Antibody substitutions against an acyl carrier protein

The target is the acyl carrier protein of Paenibacillus.

Target sequence: MDPSQQIRELIIEVTKLEQDTPFSPDLPLSELGLHSMRVVELIVKLETAFDIEISDDVTVEDFQTLQHIISLVEGILNE

Starting Fv, with heavy (HC) and light (LC) chains each numbered sequentially: VH: EVQLVESGGGLVQPGGSLRLSCAASEFNFDRSIMSWVRQAPGKGLEWVSVIINKRMSAYADSVKGRFTISRDNSKNTLYLQMNSLRAEDTGVYYCAREDSGRFDYWGQGTLVTVSS VL: DIQMTQSPSSLSASVGDRVTITCQASQDIYNDLNWYQQKPGKAPKLLIFDGSTLRTGVPSRFSASGSGTDFTFTISSLQPEDIATYYCHQSHSLGQTFGQGTRLEIK

Here is the predicted structure of the unmutated complex.
């Protein structure tokens, strides 16, 4: 399974960008407007999309880039 | 379609307590962000509290330490426990579903009156 | 908290008039701004979200624009059923806030 495309689509949705907006997996998501309440919305959407619970020990760094979020989600899915 | 029905409002003396309920149906309540929004008579809307998931919630400064938002996903019910009530807490209390930063569905409201 | 300053507090206009309501945020909120209509005795209804997007089923005479700190809501041709109070709402921060509302009346 490759969650990276699904996570990318969720990021685009919560940052209110046009569908299929390209961005590097290493781009700081704060440059796309991912902050504050949008991170909260993304957490809820990730939990729903992957049927997971994101723990309360996640940090701002876990949501810094697409690659960090992929690693977080894949880490939970492999538990 | 989406339905939200508040209950538990009433007349209470200052310093008293009430618990409001919001029965939800026709959507995935378990995965939804839910809020309470209140309105004093003749006044504007004031956000009160949000529950994001089972661990994350937030409150307006005016109610912190006195109100507790909670949910029972097995009953599709949102709660607001209101303690140490003050006259300024008088108003209609709405539950609302949030989707992507907006309140897309609202209940009819339940009236809370805090008066001697 | 992010403060939302809504203007005017009340407005009286004739059927067919163009009506404009403004909202100013105390900090940059991007397009995290929504508009609600509330008729007396009723719950608010969402009309416009993400700064400018009409909710499905909302008449096209309603529109809105803005991003950052300055937002405008417009009714292009006021109808009798548009008598209501209108609120802006920021959903940028976890502590969400509303403007104080604009009560709209027909002359």
């Amino acid at each position: 399974m490759d969650p990276s495309q699904q996570i990318r689509e969720l990021i685009i949705e919560v940052t209110k960008l046009e569908q299929d907006t390209p961005f590097s997996p290493d781009l700081p998501l704060s440059e796309l407007g991912l902050h504050s309440m949008r991170v909260v919305e993304l957490i809820v959407k990730l939990e729903t999309a992957f049927d997971i619970e994101i723990s309360d020990d996640v940090t701002v760094e876990d949501f810094q880039t697409l690659q960090h979020i992929i690693s977080l989600v894949e880490g939970i899915l492999n538990e | 379609e989406v339905q939200l029905v508040e209950s538990g409002g009433g007349l209470v003396q200052p310093g008293g307590s009430l618990r409001l309920s919001c029965a939800a149906s026709e959507f995935n309540f378990d995965r939804s962000i839910m809020s309470w929004v209140r309105q004093a008579p003749g006044k504007g809307l004031e956000w009160v509290s949000v529950i994001i998931n089972k661990r994350m919630s937030a409150y307006a400064d005016s109610v912190k330490g006195r109100f507790t938002i909670s949910r029972d996903n097995s009953k599709n019910t949102l709660y607001l426990q209101m303690n140490s009530l003050r006259a300024e807490d008088t108003g209609v209390y709405y539950c609302a579903r949030e989707d992507s930063g907006r309140f897309d569905y609202w209940g009819q409201g339940t009236l809370v009156t805090v008066s001697s | 908290d992010i403060q939302m300053t809504q203007s005017p507090s009340s407005l009286s206009a004739s059927v067919g008039d163009r009506v404009t309501i403004t909202c100013q945020a105390s900090q940059d909120i991007y397009n995290d701004l929504n508009w609600y209509q509330q008729k007396p005795g009723k719950a608010p209804k969402l009309l416009i979200f993400d700064g400018s997007t009409l909710r499905t089923g909302v008449p096209s005479r309603f529109s809105a624009s803005g991003s950052g700190t300055d937002f405008t809501f417009t009714i292009s041709s006021l109808q009798p059923e548009d008598i209501a109070t209108y609120y802006c709402h920021q959903s940028h921060s976890l502590g969400q806030t509303f403007g104080q509302g604009t009560r709209l009346e027909i002359k």

All structures and outcomes here come from computed predictions, not from measurements of binding.

1. What does LC D50Q, in CDR-L2, do to the starting design? Result: The variant is predicted to bind more weakly, so the start remains the working design. The aspartate forms a salt bridge with target K16, whereas neutral glutamine only grazes K16 and R38. LC D32 also loses its bridge to K16, suggesting that this basic patch prefers acidic partners.

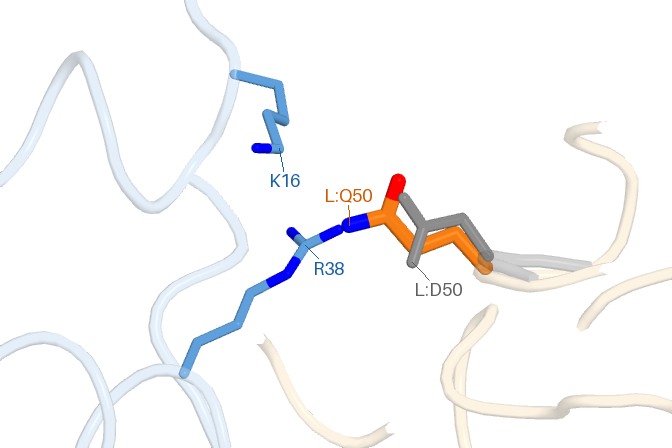
LC D50Q near target K16 and R38, with the old binder overlaid on the new pose (old side chain gray, new orange, target residues blue). Throughout, dashed lines are the polar contacts of just the one model drawn; the discussion ignores those that don't recur across predictions.

2. How do HC R31N in CDR-H1 and HC N53S in CDR-H2 fare together? Result: Predicted affinity is lower. HC R31 ordinarily rests against target T48 and pairs with D51, while HC N53 brushes target I43 and E47. The variant cannot be placed reliably, so contacts do not explain the decline.

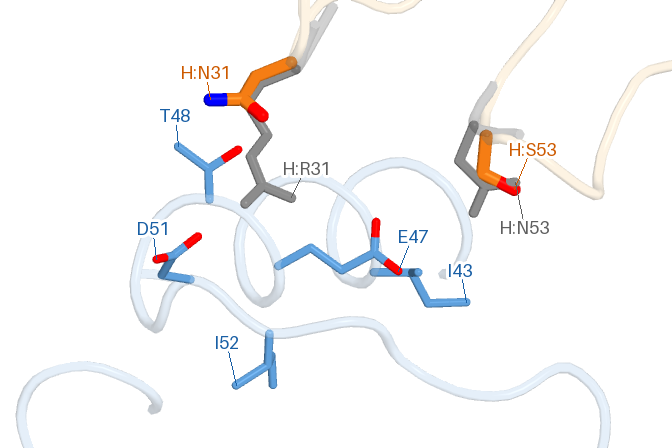
HC R31N and N53S, overlaid on the earlier pose, with target I43, E47, T48 and D51.

3. What follows from HC G101W in CDR-H3? Result: This substitution is predicted to destabilize the complex. Tryptophan lies against target M37, V40 and E41, but the glycine's backbone hydrogen bond to E41 disappears. The added packing apparently fails to repay that loss, even with a new bond from HC S100 to target E41.

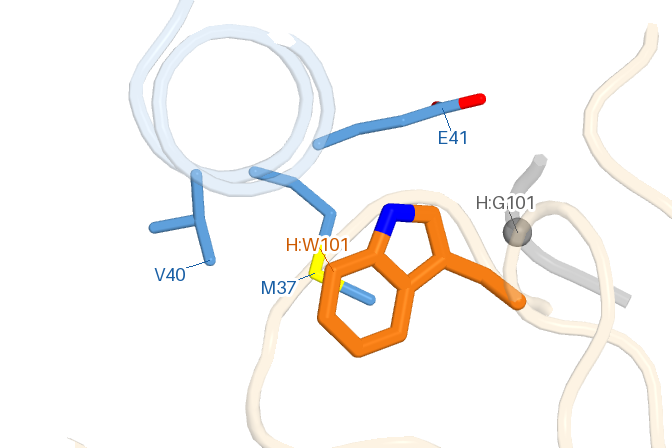
HC G101W beside target M37, V40 and E41.

4. What about HC D99E in CDR-H3 with LC D32Y in CDR-L1? Result: By the model, the variant is less likely to bind. HC E99 just reaches target E41, where aspartate has no stable contact. LC Y32 leans on target R38 but gives up the salt bridges to K16 and R38, plausibly the greater cost.

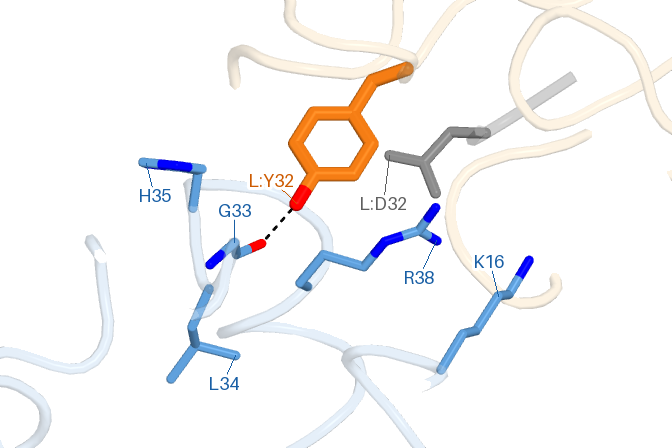
LC D32Y with target K16, H35 and R38.

5. Does pairing HC K54Y in CDR-H2 with HC G101N matter? Result: Predicted affinity is about the same, and neither is kept. HC position 54 loses its salt bridge to target E53. HC N101 retains the backbone bond to target E41 and adds packing there, while LC Y30 meets target G33. These changes may be minor or may cancel.

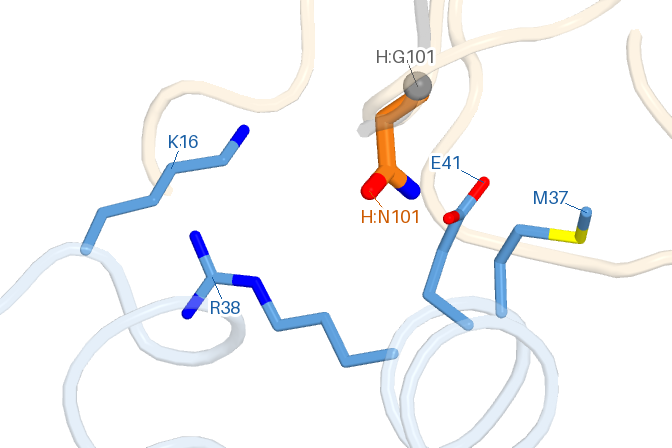
HC G101N with target K16, M37, R38 and E41.

6. What happens with HC I52E in CDR-H2 and LC Y30S in CDR-L1? Result: The variant is predicted to bind about as tightly, and the working design stands. Glutamate keeps isoleucine's contact with target V40 and adds V44, perhaps through its methylene groups. Serine drops tyrosine's faint contacts with target G33, H35 and R38. Elsewhere HC contacts grow, while LC H92 stops packing against target H35.

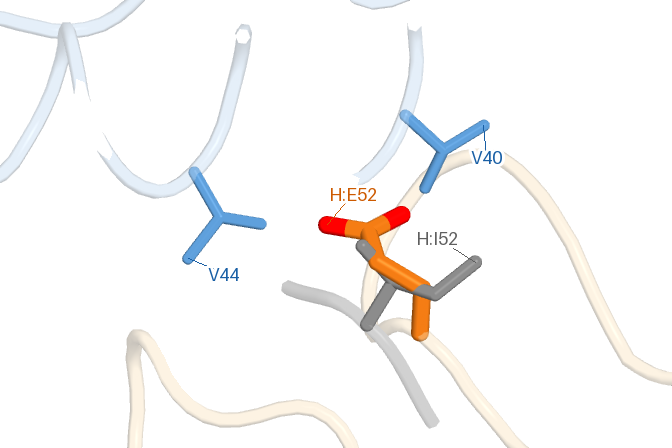
HC I52E beside target V40 and V44.

7. How does the complex respond to HC M56L in CDR-H2 and LC H92R in CDR-L3? Result: The pair is predicted to destabilize it. Beforehand, LC H92 rests on target H35 and HC M56 has no consistent partner. Losing the histidine's ring contact could matter, but there is no dependable pose to show it.

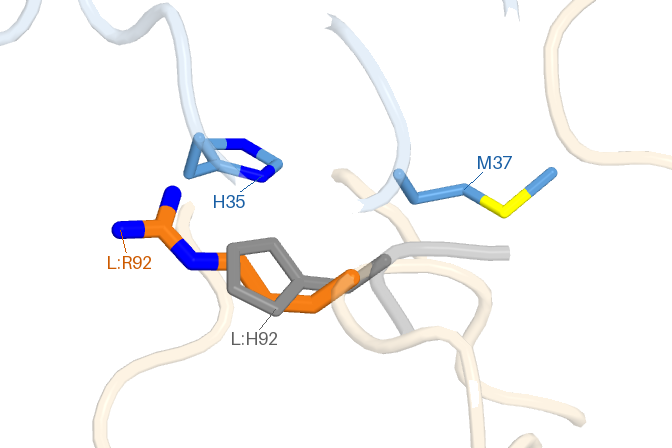
LC H92R with target H35 and M37.

8. What is the effect of HC R31F with LC D50I? Result: Weaker binding is predicted. Phenylalanine preserves packing against target T48 but cannot bridge to D51, and isoleucine loses hold of target K16. The latter loss echoes variant 1, although this pair cannot separate the two effects.

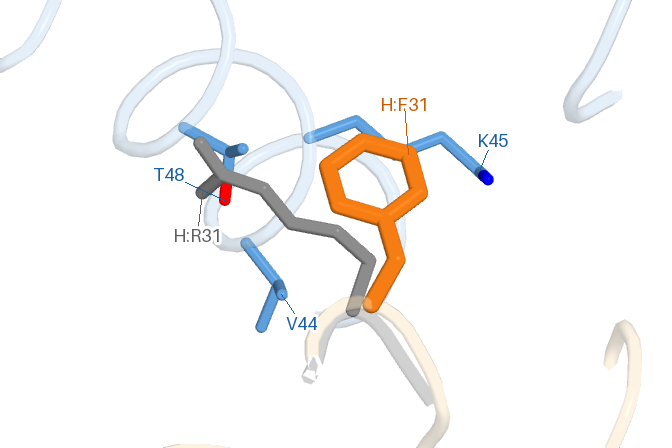
HC R31F near target V44, K45 and T48, with the old binder overlaid on the new pose.

9. Where do HC I33N in CDR-H1 and HC R55G in CDR-H2 lead? Result: Predicted affinity is far lower. In the working design, HC I33 sits against V44 on a target helix, while HC R55 bonds to the backbone of target I54 and contacts D56. A polar replacement and a deleted side chain might undo both attachments, but the variant's placement is too uncertain to tell.

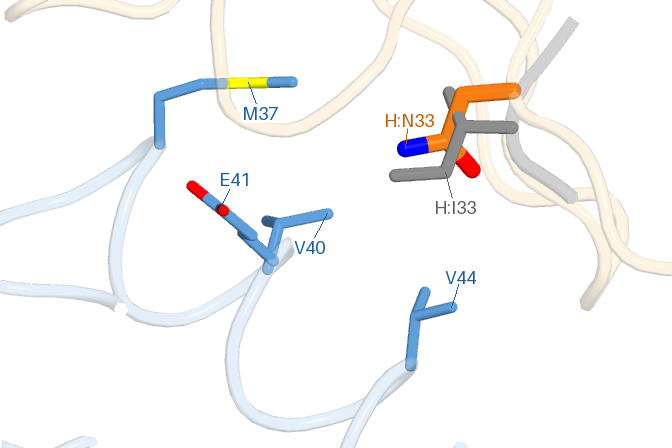
HC I33N with target M37, V40, E41 and V44.

10. What if LC D32Y is combined with LC D50H? Result: The model makes this variant far less likely to bind. It replaces both aspartates that form salt bridges with the target's K16 and R38 patch. No trustworthy pose emerges, but lost charge pairing would fit variants 1, 4 and 8.

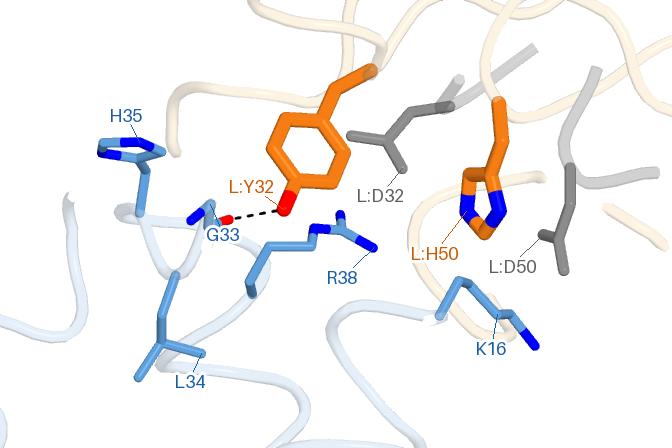
LC D32Y and D50H with target K16, H35 and R38.

11. How does HC R31Q fare with LC S93K in CDR-L3? Result: The variant is predicted to bind more weakly. Glutamine keeps the contact with target T48 but not the D51 bridge, and lysine, like serine, only skims target S36. LC D32 also loses its bridges to target K16 and R38, so the cost may be indirect.

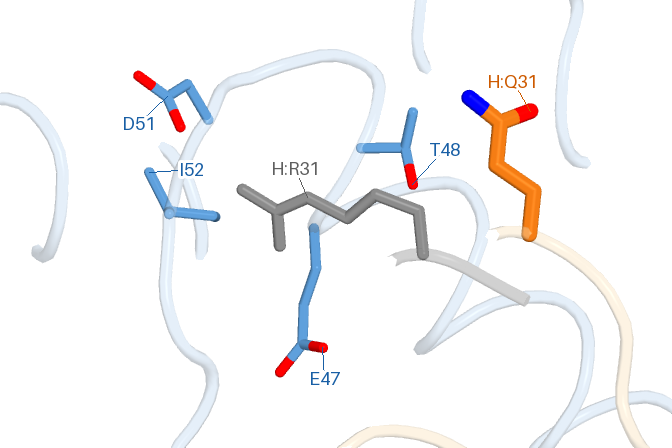
HC R31Q with target E47, T48 and D51.

12. What comes of HC E98L in CDR-H3 and LC S91A in CDR-L3? Result: Tighter binding is predicted, and both enter the working design. HC E98 holds a negative charge near target E41, whereas leucine removes that charge and packs against target M37. LC position 91 only grazes M37 either way, so exchanging repulsion for hydrophobic contact is the likelier cause, though it is not tested alone.

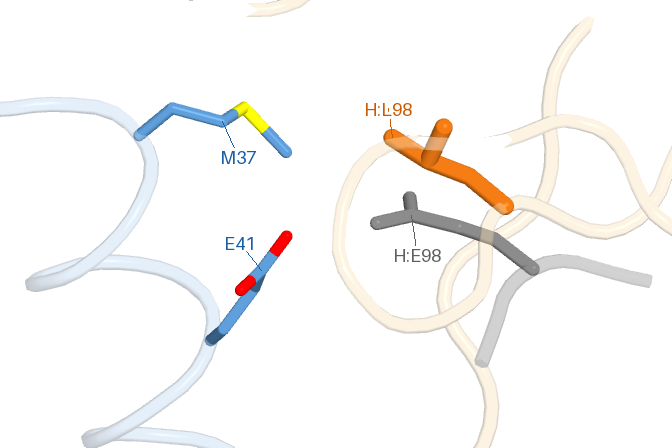
HC E98L beside target M37 and E41.

13. What do HC S100D in CDR-H3 and LC L94V in CDR-L3 change? Result: They are predicted to stabilize the complex and are carried forward. Both original residues make only glancing contacts. HC D100 now forms a salt bridge with target K16 and a backbone hydrogen bond to E41, while LC V94 settles against target S36 and M37. Charge pairing and closer packing together seem to outweigh the lost bond between HC R55 and target I54.

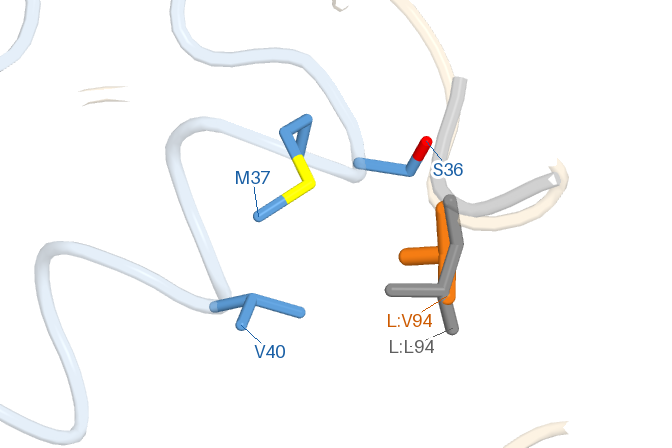
LC L94V with target S36, M37 and V40.

14. Does HC R31G with LC S93A make a difference? Result: Predicted affinity hardly moves, and neither is adopted. Glycine gives up the target D51 bridge and most contact with T48, while alanine brushes target S36 and M37 as serine does. HC R55 may compensate by bridging to target E47 and regaining its bond to I54. The D51 bridge thus appears dispensable here.

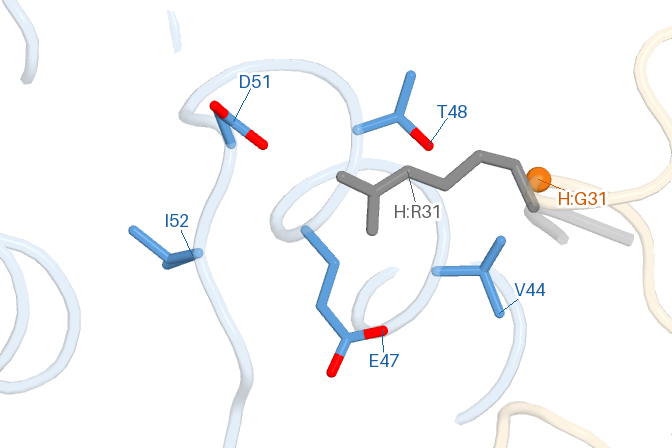
HC R31G with target V44, E47, T48 and D51.

15. What does HC R55T do on its own? Result: Predicted affinity is higher, and threonine joins the working design. The arginine by now only skirts target E53, S55 and D56. Threonine packs against D56 and hydrogen-bonds to its backbone. The shorter side chain probably lets CDR-H2 fit this loop better, as HC N53 gains a bond to the backbone of target I54. HC R31 and LC Q96 also gain packing, against target E47 and M37 respectively.

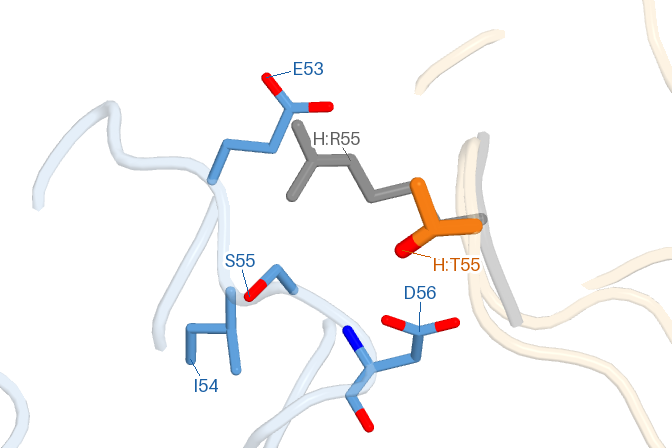
HC R55T with target E53, I54, S55 and D56.

16. How do HC I52V and LC H92Y compare with the working design? Result: Predicted binding is essentially unchanged, and neither is retained. Valine covers target V40 as isoleucine does. Tyrosine preserves histidine's packing against target H35 and its backbone hydrogen bonds to H35 and M37, which may explain the tolerance.

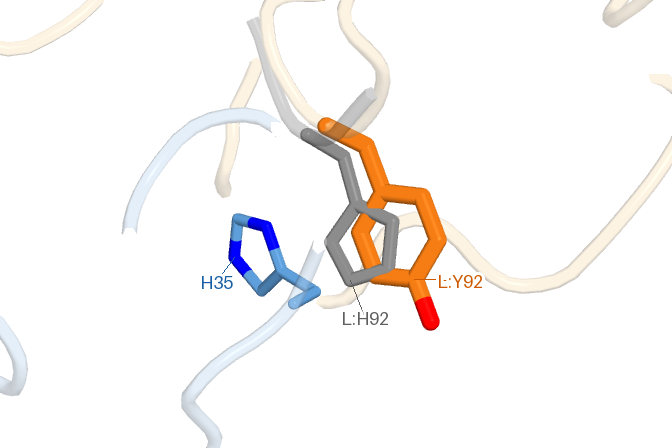
LC H92Y beside target H35.

The best design overall carries HC R55T, E98L and S100D with LC S91A and L94V. It is predicted to bind far more tightly than the start, with moderate confidence in the modelled interface.

Final sequence: VH: EVQLVESGGGLVQPGGSLRLSCAASEFNFDRSIMSWVRQAPGKGLEWVSVIINKTMSAYADSVKGRFTISRDNSKNTLYLQMNSLRAEDTGVYYCARLDDGRFDYWGQGTLVTVSS VL: DIQMTQSPSSLSASVGDRVTITCQASQDIYNDLNWYQQKPGKAPKLLIFDGSTLRTGVPSRFSASGSGTDFTFTISSLQPEDIATYYCHQAHSVGQTFGQGTRLEIK

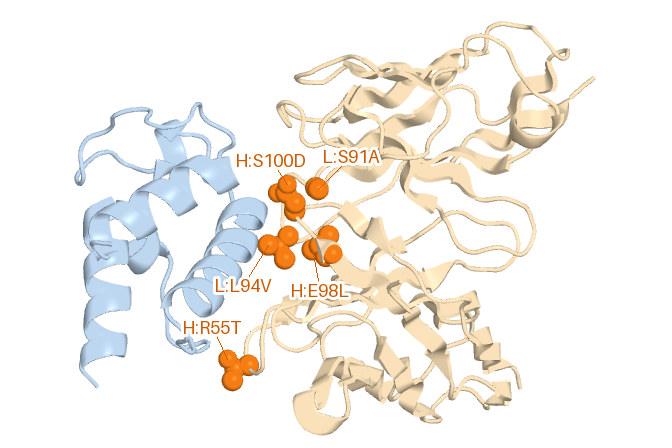
The final complex, with the target pale blue, the binder pale orange and side chains that differ from the start as orange spheres.

What does this target want from a binder? The predictions favor acidic side chains facing target K16 and R38, supplied by LC D32, LC D50 and HC D100. Along the target's helical M37, V40 and V44 surface, they favor aliphatic packing from HC L98, LC V94 and probably HC I33, although evidence for each comes from paired substitutions. HC position 52 appears more tolerant.

At the target's I54 to D56 loop, the predictions prefer a short hydrogen-bonding threonine at HC position 55 to arginine. Either histidine or tyrosine at LC position 92 suits target H35. They argue against removing the LC aspartates, placing glutamate at HC position 98 near target E41, or adding bulk at HC position 101 that costs its backbone bond to E41.